Target, a bacteriocin (Lactococcin_972) from Streptomyces: MEMKKMAAAVIAVAALTMSTPAFAGEIDAGTDGAYAWTSGSVRHYANIKDRSADGHPVKAQYSYPYFNDDVTTLWEKRGNGYSNKSAYHSSEIWRIKACEYINNWPDDCSGWDTD

Starting antibody Fv: VH: EVQLQQSGAELVRPGASVKLSCKASGYTFTSYDMHWVKQTPVHGLEWIGAIDPGYGSTVYNQKFKGKATLTADISSTTAYMELRSLTSEDSAVYFCISGDEDYGFKYWGQGTTLTVSS VL: DIVMTQSPSSLAVSAGEKVTLSCKSSQSLLRPVLNENYLAWYQQKPGLSPTLLIYWGSTRASGVPDRFTGSGSGTDFTLTITSVQAEDLAVYYCKQHYGGNTFGGGTKLEIK

Here is the predicted structure of the unmutated complex.
């Protein structure tokens, strides 16, 4: 059973550091050819795996900390089966999605998975 | 060479508080969480919680909420665990742990023995 | 809460024998899309800190001899030592990190 995360919705949290409940589990998103997920106890890392048969570049898009909608991009361009992992981020990743880059076409993206 | 040097053995009375330290060296202190683990003969190894030393955020095992408080000091690259309202149940060896936890708990301190005795 | 159960609680074997240690979790530790189990094994020799042997169910940590093998998936995991040596005297712990961190109760291995 997924638990509703309260950190993004808690207004009183503005005076506190990270207010993520003890259950800050991994979030993930995928398309047929790209899979993105977070890792670490407080979602410190973003990860992206290329699973596309044609080897188009893939990327994770993600945001940190809570209350910040700025998008950070982590690319994997080496082809099918390769994965990339971000540096440790000192605050929580609160949303992530996976995208396939298609030359001269819009990216093929999953929806956001939100904490 | 990564090292986690823990503070020396403590002998304290019930009801008191104690603050254990873990001095990190050989890596960038703010690049990994610091975890704490309790060891007793009866319960074996129990995870207490973790702190992000840069941001100061913490996560606790529910069993240790209200018992343990984790802090860190970036300037001294030292993590701390305070245990309050001590009882004989708090007598244990306590370990600090760092490294990329995705690959398991790799770097362990040498342990600090806490004895709570009337 | 994820409960980790290890068996046996202790055993004694002769050097050179094969041993199999069991670890069971109350729920699956498998990340299906990644096909990775969030389970690790640790060795603690008397008087020392634990050391990491296996992570992700079956990946040996650096410097760990190949006589140590992690296997299993989901809820049932096994640590196998194919030719036990005298320095393998230790307590062995499994640990999950699928939700929080929980250690099993440990298995004490003695060498006759």

Binder residues are marked HC (heavy chain) or LC (light chain) and numbered sequentially along each chain shown. In the starting complex, the HC loops met target strand residues S39, H44, Y45 and K85 and loop residues including G40, S41, Y88 and S90. LC CDR1 covered the target's acidic E26 and D28 and aromatic Y35 and W37. All structures and binding outcomes here were predicted by computation, and none was measured.

HC Y103R, in CDR3, was predicted to be strongly detrimental to binding. The tyrosine had only grazed target K85, and the mutant could not be placed reliably on the target. A positive charge beside that lysine may have been unfavorable, or the ring may have supported the loop.

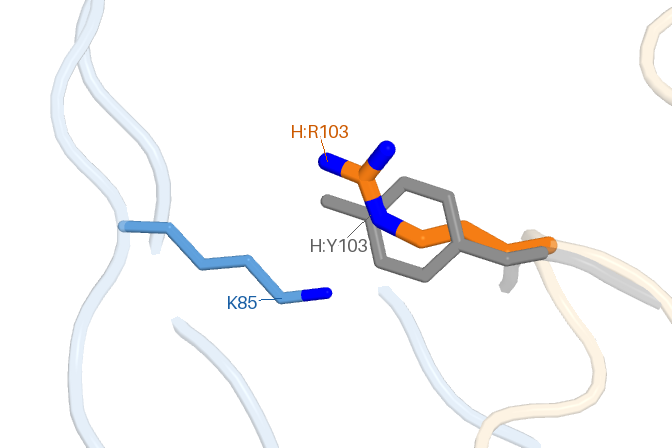
HC Y103R overlaid on the parent pose near target K85, with the old side chain gray, the new one orange and target residues blue. Only one of the repeated predictions is pictured each time, with dashes for its possible hydrogen bonds; the text follows the consensus of the predictions, so the two can differ.

The HC D52S mutant, altered in CDR2, had a higher estimated affinity than the parent sequence and replaced it. The aspartate had rested against target H44, Y88 and S90 and hydrogen-bonded to Y88. Serine kept that bond and added one to the target S90 backbone, while HC Y55 gained contact with target P65. A small, neutral hydroxyl probably fitted this polar spot better than a carboxylate.

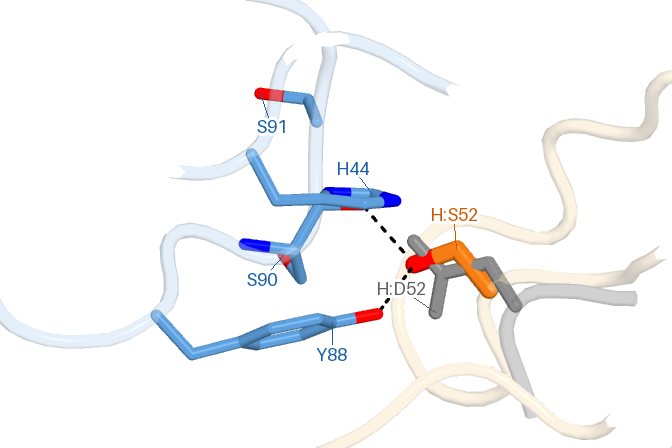
HC D52S with target H44, Y88 and S90.

After HC S57F, also in CDR2, modelled binding deteriorated. The serine had scarcely reached target V42, whereas phenylalanine lay against target S90 and S91. HC V59 gained contact with target F23, but HC Y55 lost target P65. Placing a nonpolar ring against two serines apparently offered little in return.

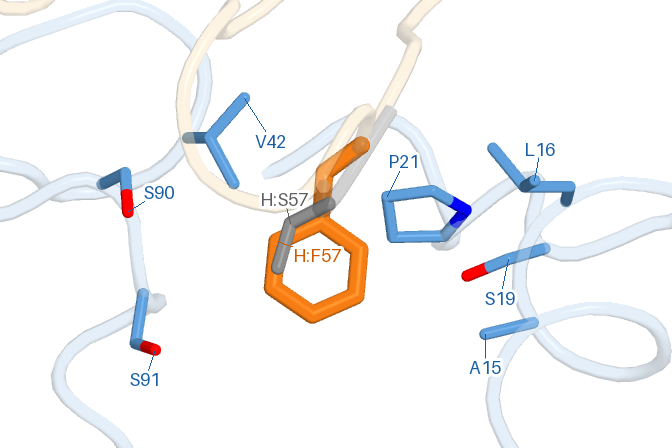
HC S57F with target V42, S90 and S91.

HC S57M was computed to be detrimental to binding. Methionine traded the marginal contact with target V42 for packing against target S91 and E92, and the binder shifted. Both mutants at this position suggested that the polar surface was a poor match for larger hydrophobic side chains.

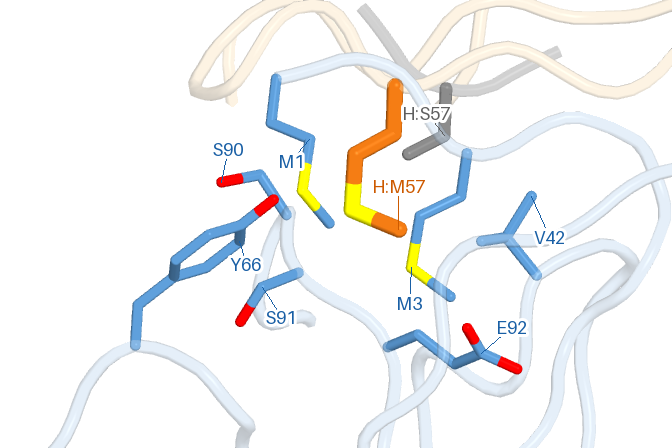
HC S57M with target V42, S91 and E92.

For LC R31Y, in CDR1, estimated affinity was far below that of the parent sequence. Arginine had formed salt bridges with target E26 and D28 and a hydrogen bond with target Y35. Tyrosine hydrogen-bonded to D28 and Y35 and packed against the latter, but it could not pair charges with the acidic patch, which probably explained the loss.

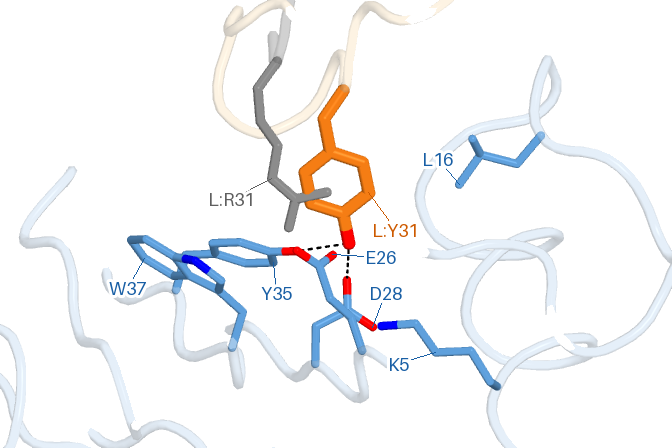
LC R31Y with target E26, D28 and Y35.

With LC V33W, in the same loop, predicted binding weakened. Valine had sat against target Y35, and tryptophan reached target G30 and R51 as well. However, the binder moved and HC Y55 lost target P65, suggesting that the indole was accommodated at a cost elsewhere.

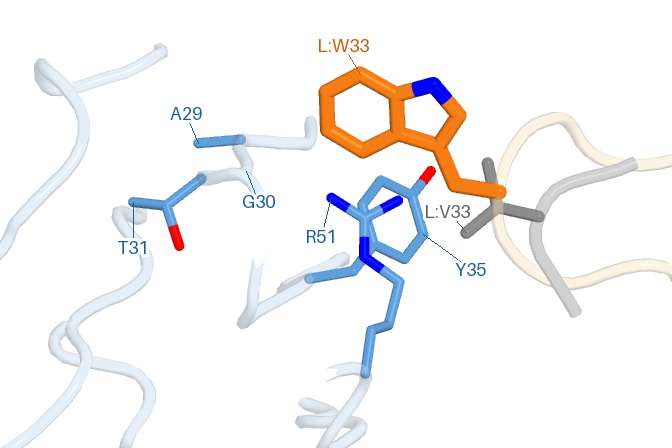
LC V33W with target G30, Y35 and R51.

HC S52I was predicted to be unfavorable for binding. The serine's hydrogen bonds to target Y88 and S90 gave way to packing against target V42, H44 and S90. In the shifted complex, HC D33 gained a hydrogen bond to target S41, but HC Y55 and V59 lost target P65 and V42, respectively. Nonpolar bulk seemed a poor substitute for the hydroxyl.

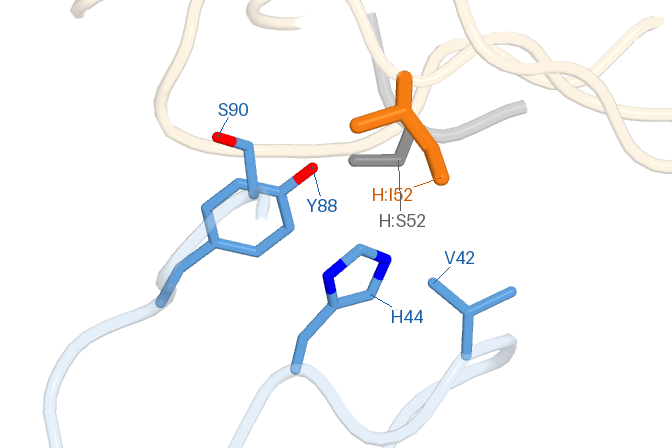
HC S52I with target V42, H44, Y88 and S90.

The HC E101Y mutant, altered in CDR3, exceeded the parent sequence in estimated affinity, and the mutation was carried forward with HC D52S. Glutamate had lain against target G40 and S41, hydrogen-bonding to the side chain and backbone of S41. Tyrosine kept the packing without those bonds, while HC D33 gained a hydrogen bond to S41 and stopped packing against target H44. The broad ring may have covered this small-residue loop well, without the cost of burying a charge.

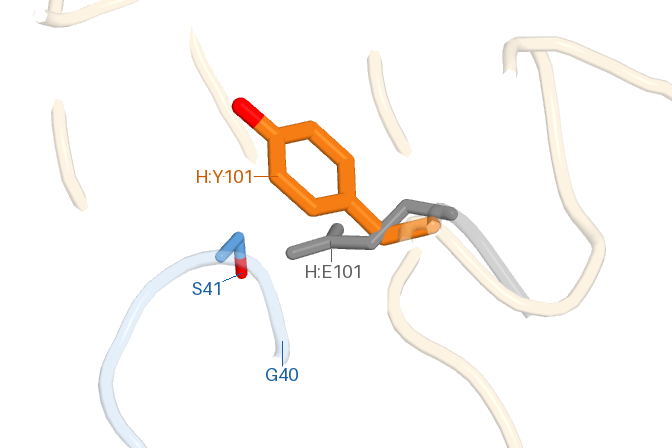
HC E101Y with target G40 and S41.

Following LC Y98Q, in CDR3, modelled binding deteriorated sharply. Tyrosine had contacted target F23 and shared a backbone-to-backbone hydrogen bond with target A24, whereas glutamine held no stable contact. LC R31 also lost F23, and HC D33 packing and HC S52 hydrogen bonding to target Y88 disappeared, although HC D33 regained packing against target H44. A flexible polar amide may have been ill suited to lie beside F23.

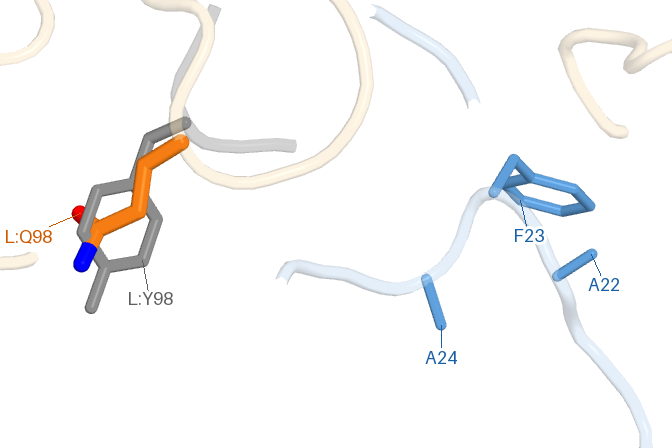
LC Y98Q with target A22, F23 and A24.

HC Y101V was computed to be highly detrimental to binding. Where tyrosine had covered target G40 and S41, valine reached only G40. HC D33 lost its bond to S41 and again packed against target H44. The short, branched side chain probably could not span the loop as glutamate and tyrosine had.

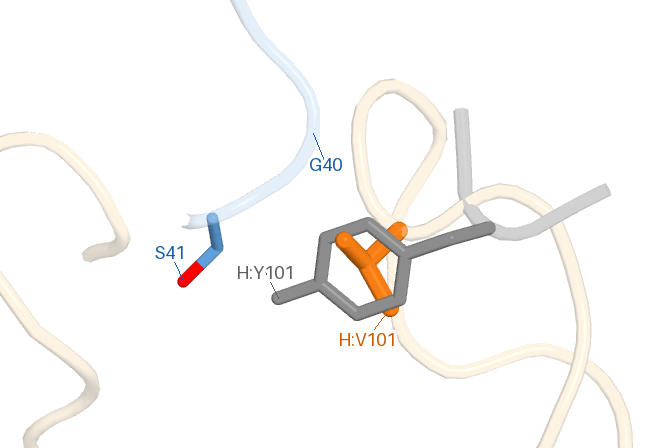
HC Y101V with target G40 and S41.

The HC Y32Q mutant, altered in CDR1, had a much lower estimated affinity than the parent sequence. Tyrosine had only brushed target Y45 and Y88, and glutamine still brushed Y88. These faint contacts did not explain so large an effect.

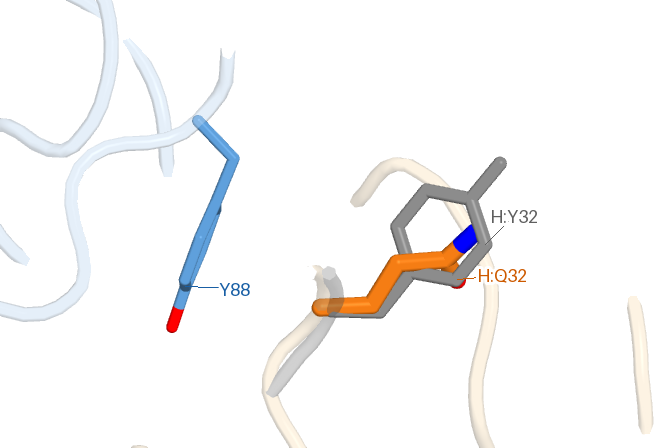
HC Y32Q near target Y88, with the parent overlaid on the mutant pose.

After HC S52K, predicted binding fell steeply. In the parent sequence, serine had hydrogen-bonded to target Y88 and rested against target S90, but lysine yielded no dependable model of the complex. A long, charged side chain was presumably hard to fit where serine had sat.

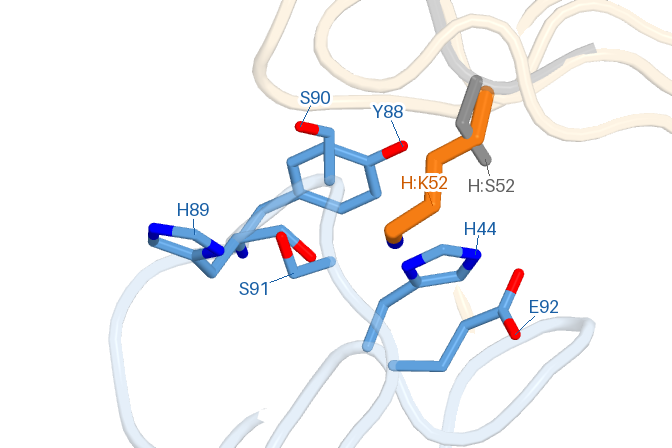
HC S52K overlaid on the parent pose near target H44, Y88 and S90.

LC R31L was predicted to be severely detrimental to binding. Arginine had engaged target F23, E26, D28 and Y35, while the position of the leucine mutant on the target remained uncertain. Together with LC R31Y, this pointed to a need for positive charge beside the acidic pair.

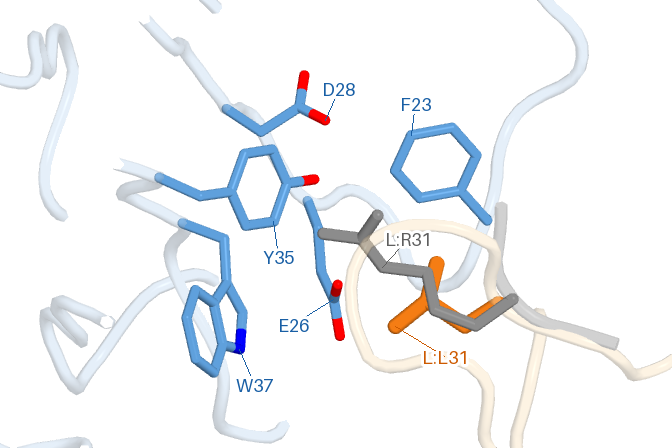
LC R31L overlaid on the parent pose near target F23, E26, D28 and Y35.

For LC V33F, estimated affinity was much lower than that of the parent sequence. Phenylalanine lay against target Y35 as valine had, but HC D33 no longer packed against target Y88. The local contacts did not account for the size of the drop, though both aromatic replacements suggested limited room here.

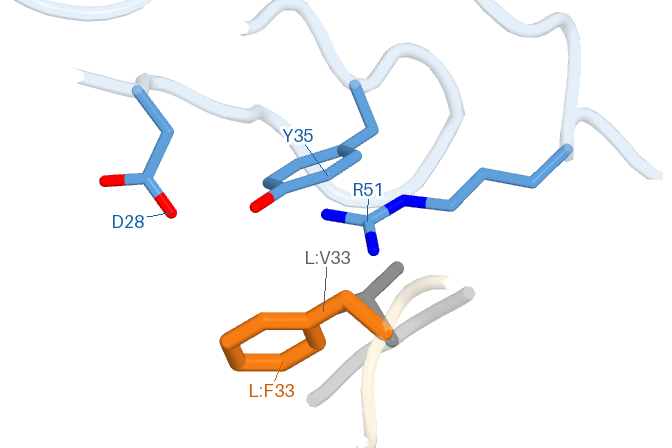
LC V33F near target D28, Y35 and R51, with the parent overlaid on the mutant pose.

With LC Y98A, modelled binding improved, and the mutation was retained. Alanine preserved both the contact with target F23 and the backbone hydrogen bond with target A24, which glutamine had lost. The ring therefore appeared dispensable. The unchanged contacts did not explain the gain, but a methyl group may have let the backbone settle more easily.

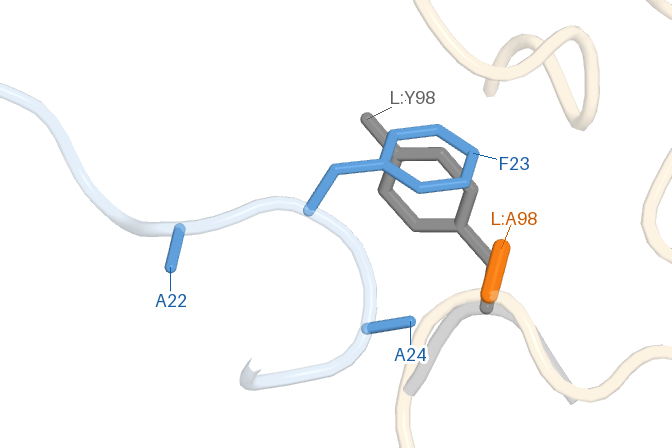
LC Y98A with target A22, F23 and A24.

The best design combined HC D52S, HC E101Y and LC Y98A. Its interface was modelled with confidence, and it was predicted to bind far better than the starting Fv.

Final sequence: VH: EVQLQQSGAELVRPGASVKLSCKASGYTFTSYDMHWVKQTPVHGLEWIGAISPGYGSTVYNQKFKGKATLTADISSTTAYMELRSLTSEDSAVYFCISGDYDYGFKYWGQGTTLTVSS VL: DIVMTQSPSSLAVSAGEKVTLSCKSSQSLLRPVLNENYLAWYQQKPGLSPTLLIYWGSTRASGVPDRFTGSGSGTDFTLTITSVQAEDLAVYYCKQHAGGNTFGGGTKLEIK

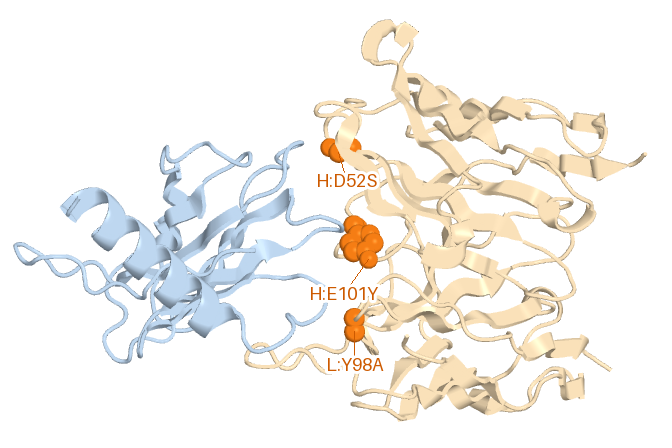
The final complex, with the target pale blue, the binder pale orange and side chains that differ from the start as orange spheres.

Overall, the predictions favored a binder that complemented both charged regions of the site: arginine at LC 31 against target E26 and D28, and aspartates at HC 100 and 102 against target K85. HC D33 hydrogen-bonded to target S41, H44 and Y88, LC L34 covered target Y35 and W37, and LC Y38 bonded to target E26. Like the CDR3 aspartates, these three were never mutated, so their roles rested on modelled contacts alone.

Around these contacts, the predictions favored a small hydroxyl at HC 52 for target Y88 and S90, tyrosine at HC 101 over target G40 and S41, and compact nonpolar residues at LC 33 and LC 98 for target Y35 and F23, respectively. They disfavored removing the charge at LC 31, adding bulk at HC 52, HC 57 or LC 33, and placing valine at HC 101 or glutamine at LC 98. They also favored keeping HC Y32 and Y103, although both tyrosines hardly contacted the target.